Client: The target is a putative archaeal transcriptional regulator with C-terminal CBS domains, possibly just one domain of it: MLTIPELKEITYEIRTARQKHKIKSSELARASKISPSAMSKLENDRLKPSYNMVYGVLDALNKLIVAKGTPKSVSLKMIRNVISVSPVDTISRAREIMKKNDISQLPIVDRDGRITGLVTEKSILDNPDAVTCDEAIEFSYAIVGPDEDLEKARQVVRNVQAILVVKDGRLFGILTKSDFL

The starting minibinder is: SEEIEKLIKEAEKYSPVLARMLRFLAKKGGKKGKKQGREALKNVKYQLAAPEEYKKAMIKLYKKLLKLLD

Computed backbone of the complex, before any changes:
């Protein structure tokens, strides 16, 4: 049994696929050789398009999707097996872990899996009287979800010591400047 | 100090993590606590996975703590 999708299903698919692949409405309009106004009306069900218009828009969209490639998220580059410490772990333990694993920062994660901070070689030096990791907190970090745009993360990483990727409130990954070099 | 404990208890209603961060800054105190508190405040914008309501609470509570650390 063959089925024919309703026009509103096709226009919904056009809009969602365009947005998913970060194609501007004006860009698709240009590639489809229709006005931006016509594109807007088409995507918002304010136009009864001809078959040729729908075909042209779909053809242009598919070509642009191929040209753009798959959108990239932080999940593509993040380090997944993140080594962390508890708030009550000693500074000596944290330094031992950093040395053993050749890393200079450790997320601080409580027993519920929540991120309570970051400890770094710098934050340890800045807090010489600290005994536990929760006494040497580094605040210069970002928290993003796993679907966060990778290019946005590249911009953010310039301003923080680490980007911590969280999923369902739990530590899921990490990015630093070295992951973008 | 009594005002600081009230602030930390308010933070606990939002998140145990926020309460711990405020406690860290309060323990540090003085000029160092204020410096780190201002850094914490600057970095609220990078909490991109956090709901806007929670980020507003972070800003409010960090600002209140900074005033109390004088």
């Amino acid at each position: 049994m063959l089925t024919i999708p309703e026009l509103k299903e096709i226009t919904y698919e056009i809009r969602t696929a365009r947005q998913k692949h970060k194609i501007k409405s004006s860009e698709l309009a240009r590639a489809s050789k229709i006005s931006p106004s016509a594109m807007s009306k088409l995507e918002n069900d304010r136009l009864k398009p001809s078959y040729n218009m729908v075909y042209g828009v779909l053809d242009a969209l598919n070509k642009l999707i191929v040209a753009k490639g798959t959108p990239k998220s932080v999940s593509l580059k993040m380090i997944r097996n993140v080594i962390s410490v508890s708030p009550v772990d000693t500074i000596s333990r944290a330094r031992e872990i950093m040395k053993k694993n050749d890393i200079s920062q450790l997320p601080i994660v409580d027993r519920d899996g929540r991120i309570t901070g970051l400890v770094t070689e710098k934050s340890i030096l800045d807090n010489p009287d600290a005994v536990t990791c929760d006494e040497a907190i580094e605040f210069s970090y970002a928290i993003v979800g796993p679907d966060e745009d990778l290019e946005k993360a590249r911009q953010v990483v310039r301003n923080v010591q680490a980007i911590l990727v969280v999923k369902d409130g739990r530590l899921f990954g990490i990015l630093t400047k070295s992951d973008f070099l | 100090s009594e005002e600081i404990e009230k602030l930390i208890k308010e933070a606990e209603k939002y998140s145990p993590v926020l309460a711990r961060m405020l406690r860290f800054l309060a323990k540090k105190g003085g000029k160092k606590g204020k410096k780190q508190g201002r850094e914490a405040l600057k970095n609220v914008k990078y909490q991109l996975a956090a709901p806007e309501e929670y980020k507003k609470a972070m800003i409010k509570l960090y600002k209140k703590l900074l005033k109390l650390l004088d």

Every structure and outcome here is a computed prediction, and none has been measured in an assay.

The first trial makes V17I and K28E. Binder Val17 packs against target Arg114, Ile115 and Thr116, and binder Lys28 hydrogen-bonds to target Asn127. Suppose I say the pair would impair predicted recognition. True?

Consultant: True, predicted recognition is badly impaired, so the start remains the running best. Of those target partners, Ile17 keeps only Thr116, and Glu28 hardly reaches Asn127. Reversing a charge near the target's acidic Asp126 may hurt, but either mutation could be responsible.

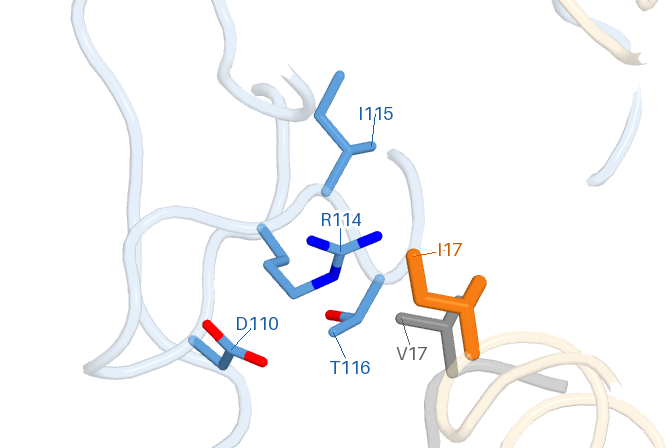
V17I beside target Arg114, Ile115 and Thr116, with the old side chain gray, the new one orange and target residues blue. Throughout, dashed lines are the polar contacts of just the one model drawn; a bond that most other predictions lack is treated as absent in the text.

Client: Binder Asn43 rests on target Phe139, while binder Leu48 lies against target Val144 and pairs backbones with Ile143. Is predicted binding better after N43T and L48N, or not?

Consultant: Not better. It's predicted to be much worse. Thr43 hydrogen-bonds to the target's Phe139 backbone, and Asn48 to its Glu148. But the packing on target Val144 goes, as does binder Tyr46's backbone bond to target Ile143. The new polar contacts probably fail to repay those losses.

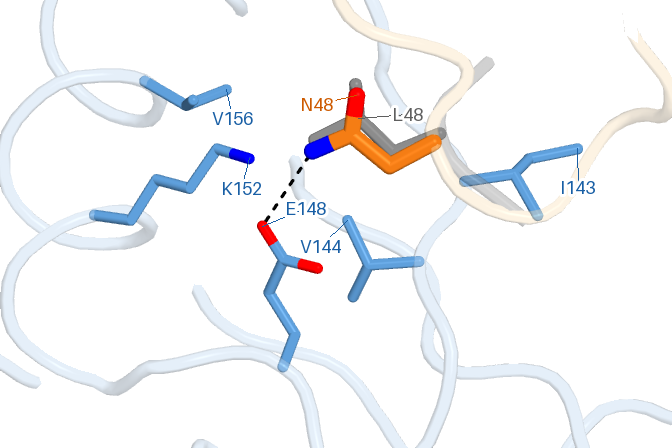
L48N with target Ile143, Val144 and Glu148.

Client: Met21, in the binder's second helix, packs against target Phe139. Should M21Q be avoided?

Consultant: No, it boosts predicted binding and becomes the running best. Gln21 still touches target Phe139 and adds hydrogen bonds to Tyr141 and the Thr116 backbone. Glutamine is about as long as methionine, so it likely fills the same space while its amide satisfies nearby polar groups.

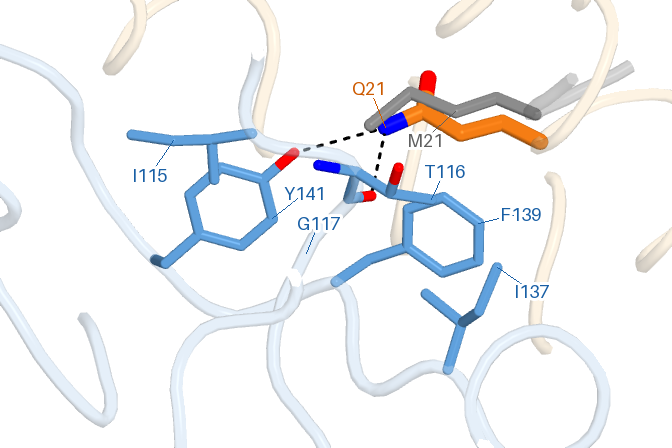
M21Q among target Thr116, Phe139 and Tyr141.

Client: I only have budget for predicted improvements. Does V17R with Y46P qualify? Binder Val17 touches target Arg114 through Thr116. Binder Tyr46 covers target Ala142, Val156, Asn159 and Val160, hydrogen-bonding to Asn159 and, through its backbone, to Ile143.

Consultant: It doesn't; predicted binding falls steeply. Arg17 gains a hydrogen bond to target Tyr141, but Pro46 loses both of tyrosine's bonds and most of its packing. Proline has no backbone NH and fits strand pairing poorly, making it my main suspect.

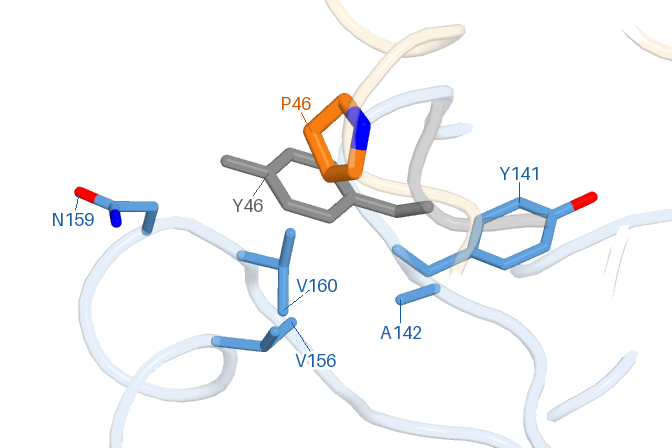
Y46P facing target Ala142, Val156, Asn159 and Val160.

Client: Frankly, is V17I with Q36R bad news in the predictions? Binder Val17 still sits on target Arg114 through Thr116, and binder Gln36 only grazes target Ile137 and Phe139.

Consultant: Yes, predicted binding suffers. Arg36 forms a salt bridge with target Asp126 but also approaches the positive Lys122. Ile17 loses target Arg114, and binder Gln21 and Lys28 lose their bonds to the target backbone. Repulsion or added bulk may be unsettling the fit.

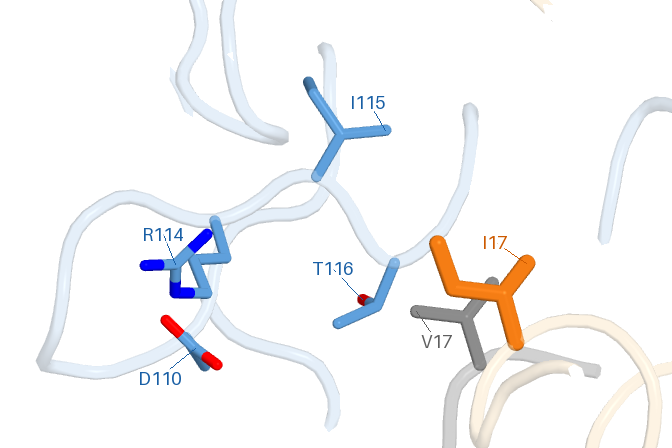
V17I near target Arg114, Ile115 and Thr116.

Client: V17A and Y46N shrink the binder residues touching target Arg114 through Thr116 and the patch around Ala142 and Val156. They would impair predicted recognition. True?

Consultant: Not true; predicted recognition holds about steady, and the running best stands. Ala17 keeps target Thr116, while Asn46 keeps target Ala142 and the backbone bond to Ile143. Set against proline, this suggests the backbone at position 46 matters more than the ring.

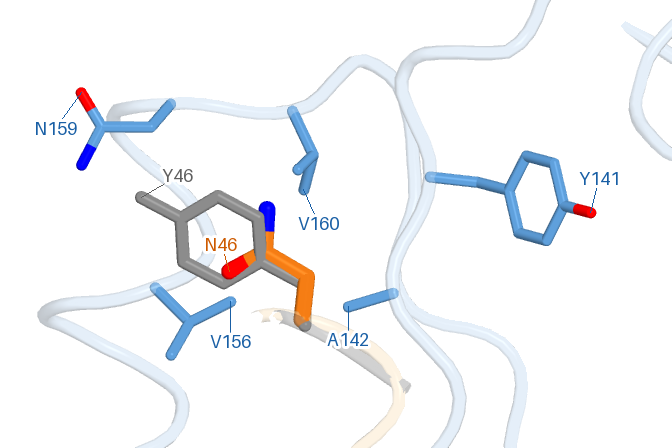
Y46N opposite target Ala142, Val156 and Asn159.

Client: Binder Lys28 hydrogen-bonds to target Asn127 and the Asp126 backbone. Is predicted binding better after K28R?

Consultant: Not better; it's predicted to be essentially unchanged, so lysine stays. Arg28 keeps both bonds and adds packing on target Asn127. Either long, positive hydrogen-bond donor seems to serve.

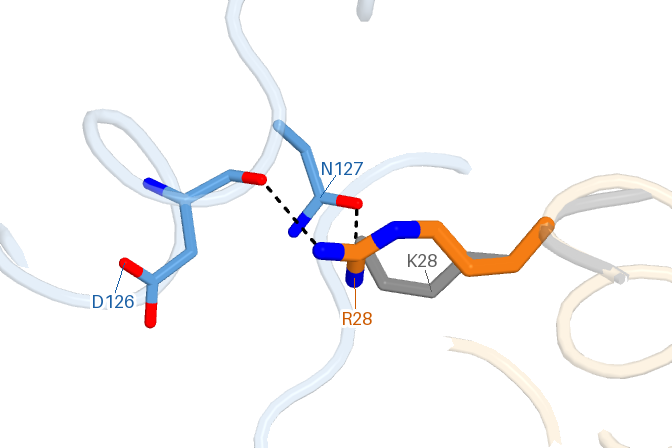
K28R beside target Asp126 and Asn127.

Client: Should L48Y with L61G be avoided? Leu48, in a binder loop, touches target Val144 and pairs backbones with Ile143. Leu61, in the binder's fourth helix, has no lasting target contact.

Consultant: No, the pair strengthens predicted binding and joins M21Q in the running best. Tyr48 keeps leucine's contacts and extends to target Lys152 and Val156, plausibly burying more nonpolar surface. Gly61 also stays off the target, though an indirect contribution can't be excluded.

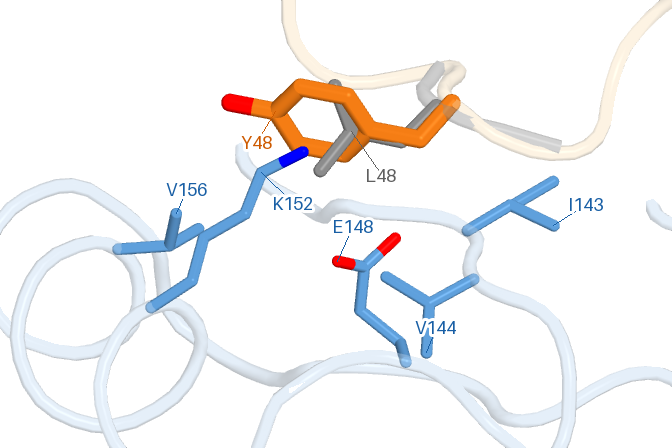
L48Y with target Ile143, Val144, Lys152 and Val156.

Client: Binder Lys27 forms a salt bridge with target Glu135. Binder Ala49 touches target Ile143 and Val144, with a backbone bond to Ile143. If I pay only for predicted gains, does K27S with A49M qualify?

Consultant: It doesn't; predicted binding is about flat, so neither is kept. Ser27 gives up the salt bridge, and Met49 loses the backbone bond while reaching target Gly145. Those bonds may be dispensable, or the extra packing may compensate.

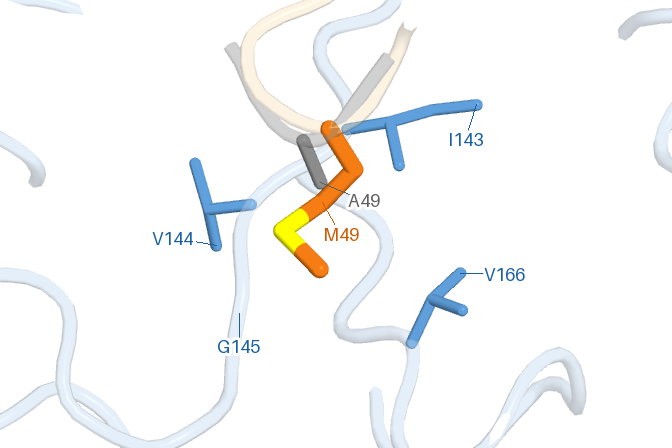
A49M along target Ile143, Val144 and Gly145.

Client: Is F24W with A49L bad news for predicted binding? Binder Phe24 nestles against target Asn127, Glu135, Ala136, Ile137 and Phe139, and binder Ala49 lies on target Ile143 and Val144.

Consultant: Yes, predicted binding suffers heavily. Trp24 bonds to the target's Asp134 backbone but loses Asn127 and Ala136. Leu49 reaches target Gly145 and Val166 and drops its backbone bond. Met49 dropped that bond without evident harm, so I suspect an oversized tryptophan, though leucine's branching could also matter.

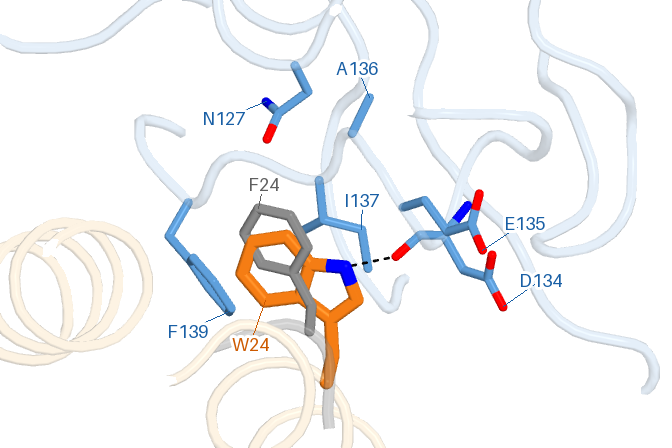
F24W against target Asn127, Glu135, Ile137 and Phe139.

Client: K28R returns on the current running best, where binder Lys28 still bonds to target Asp126 and Asn127. It would impair predicted recognition. True?

Consultant: Not true; predicted recognition again stays level, and lysine remains. Arg28 preserves the bonds and leans on target Asn127, which apparently adds little.

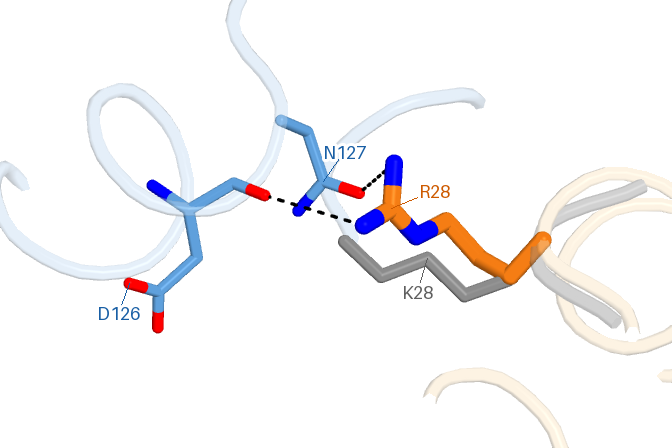
K28R next to target Asp126 and Asn127.

Client: In the binder's third helix, Gln36 brushes target Ile137 and Phe139, and Ala40 packs against target Phe139. Is predicted binding better after Q36Y and A40H, or not?

Consultant: Not better; the prediction is far worse. Tyr36 merely skims target Asp126 and Asn127, while His40 stays on Phe139. Binder Phe24 loses target Asn127, and binder Lys28 its bond to target Asp126. The added rings may crowd this area and displace the neighboring helix.

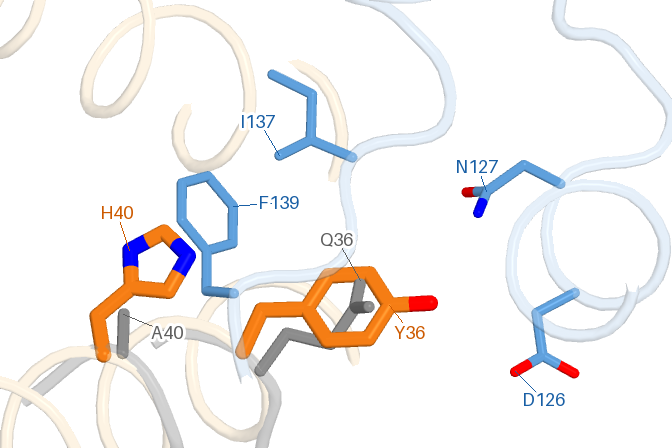
Q36Y and A40H near target Asp126, Asn127, Ile137 and Phe139.

Client: Binder Glu39 sits near the like-charged target Glu138. Binder Tyr48 covers target Val144, Lys152 and Val156 and pairs backbones with Ile143. Should E39K with Y48N be avoided?

Consultant: Yes, predicted binding drops. Lys39 makes a salt bridge with target Glu138, but Asn48 retains only the backbone bond. Losing that packing is the likelier cause, since asparagine is short and polar.

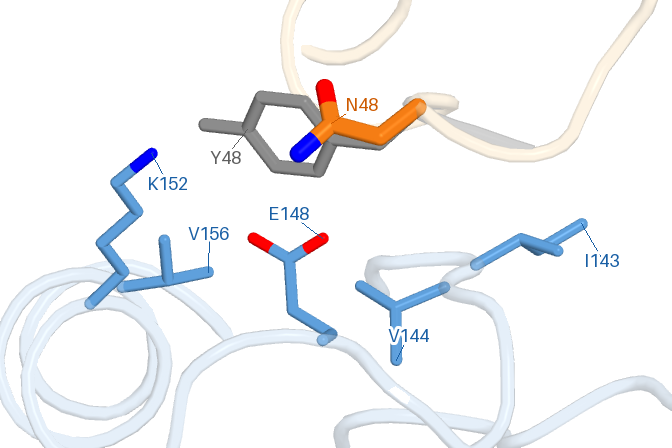
Y48N facing target Ile143, Val144, Lys152 and Val156.

Client: K28Y with A40H replaces the binder lysine bonded to target Asp126 and Asn127 and the binder alanine on target Phe139. Does it earn a place in my budget for predicted improvements?

Consultant: It doesn't; predicted binding goes down sharply. Tyr28 loses lysine's hydrogen bonds, while His40 still touches target Phe139. Both trials with His40 fare badly, hinting at limited room, but neither tests it alone.

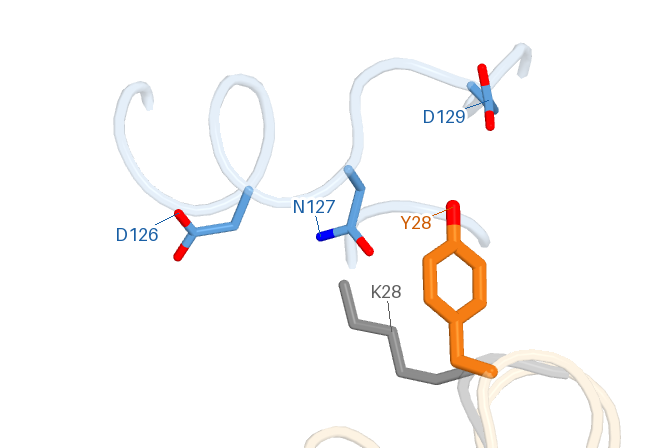
K28Y by target Asp126 and Asn127.

Client: Binder Val17 now touches target Arg114 and Ile115, and Ala50, in the binder loop, has no consistent partner. Honestly, is V17A with A50E bad news in the predictions?

Consultant: No, good news: predicted binding rises, and both enter the running best. Ala17 makes only faint contact, and Glu50 packs against target Ile143. Binder Gln21 gains packing on target Thr116, and binder Gln36 bonds to the target's Ile137 backbone. A smaller residue 17 may let the helix settle while glutamate's carbon chain adds coverage, but the credit can't be divided.

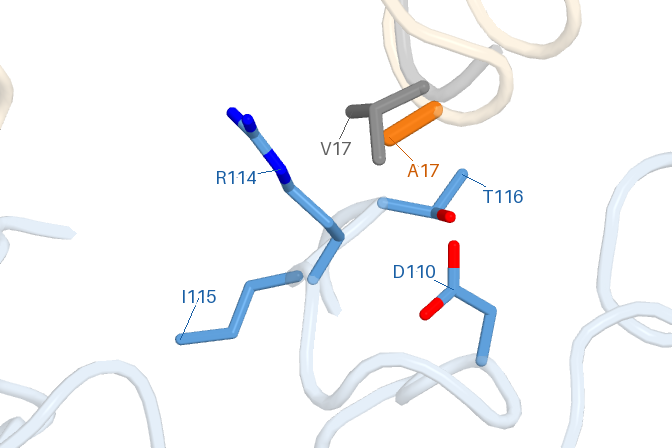
V17A beside target Arg114, Ile115 and Thr116.

Client: E39K with Y48M changes the binder glutamate near target Glu138 and the binder tyrosine on target Val144, Lys152 and Val156. It would impair predicted recognition. True?

Consultant: Not true; predicted recognition barely moves, and the running best stands. Lys39 again forms a salt bridge with target Glu138. Met48 keeps target Val156 and the backbone bond to Ile143. A gain could be masking a loss.

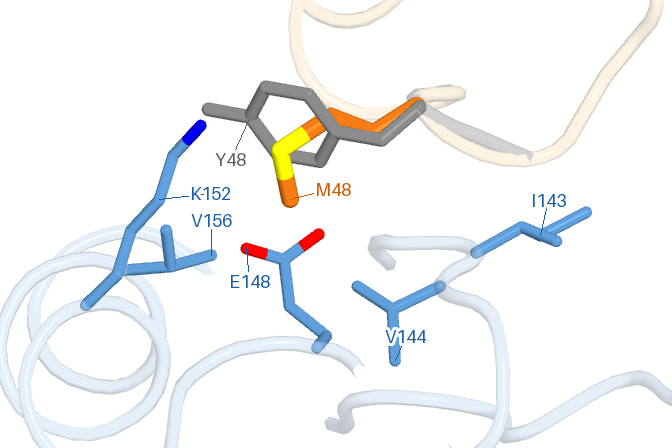
Y48M with target Ile143, Val144, Lys152 and Val156.

Client: Is predicted binding better after Y48M alone, replacing the tyrosine on those same target residues?

Consultant: Not better; the prediction is about the same, so tyrosine stays. Met48 again holds target Val156 and the Ile143 bond. Tyrosine and methionine both reach Val156, unlike leucine and asparagine, so that reach may be what counts. The comparison also suggests E39K adds little, perhaps because its salt bridge is exposed to water.

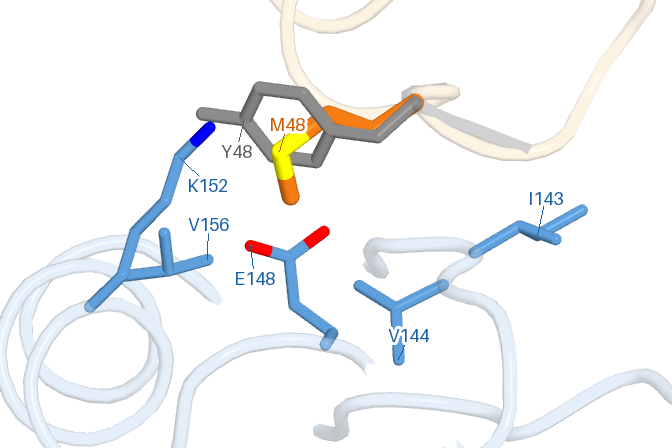
Y48M alone, opposite target Ile143, Val144 and Val156.

Client: Should F24K with Y46N be avoided? Binder Phe24 packs on target Asn127, Glu135 through Ile137, and Phe139. Binder Tyr46 covers target Ala142, Val156, Asn159 and Val160 and pairs backbones with Ile143.

Consultant: Yes, predicted binding drops severely. The variant's placement is too uncertain to assign new contacts. Y46N was tolerated in an earlier pairing, so I suspect F24K, which puts a flexible, charged chain where a nonpolar ring fitted.

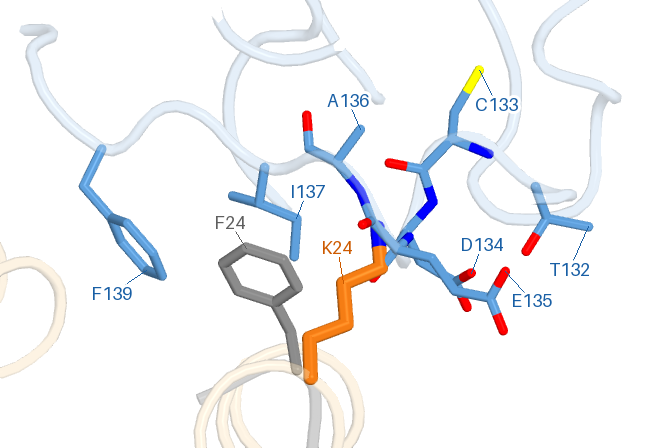
F24K, laid onto the earlier design's pose, near target Glu135, Ile137 and Phe139.

Client: Which design is best overall, and what does this target want?

Consultant: The best carries V17A, M21Q, L48Y, A50E and L61G. It is predicted to bind far better than the start, with a confidently modelled interface: SEEIEKLIKEAEKYSPALARQLRFLAKKGGKKGKKQGREALKNVKYQYAEPEEYKKAMIKGYKKLLKLLD

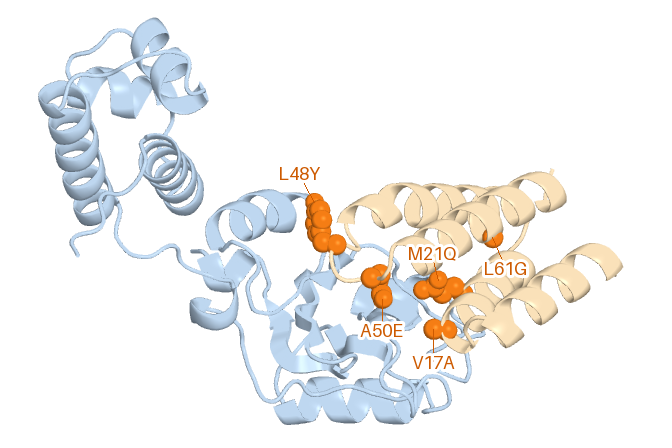
The whole final complex, with the target pale blue, the binder pale orange and side chains that differ from the start as orange spheres.

Consultant: The predictions favor a grip on two areas. Around target Phe139, they favor glutamine at binder position 21, combining packing with hydrogen bonds, the only improvement traced to a single mutation. They also favor phenylalanine at 24, lysine or arginine at 28 for target Asp126 and Asn127, and probably small residues at 17 and 40.

Along the target strand containing Ile143, they favor a binder loop, positions 46 to 50, that pairs backbones with it. Position 48 seems to need a long, largely nonpolar side chain reaching target Val156, such as tyrosine or methionine. Position 46 appears more forgiving if its backbone bond survives, and glutamate at 50 may add useful packing.

The predictions disfavor designs with proline at 46, asparagine at 48, tryptophan or lysine at 24, glutamate or tyrosine at 28, or added bulk at 17, 36 and 40, although all those warnings come from paired mutations. New salt bridges at 36 and 39 bring no evident predicted gain, so close packing and well-placed hydrogen bonds look like the better investment.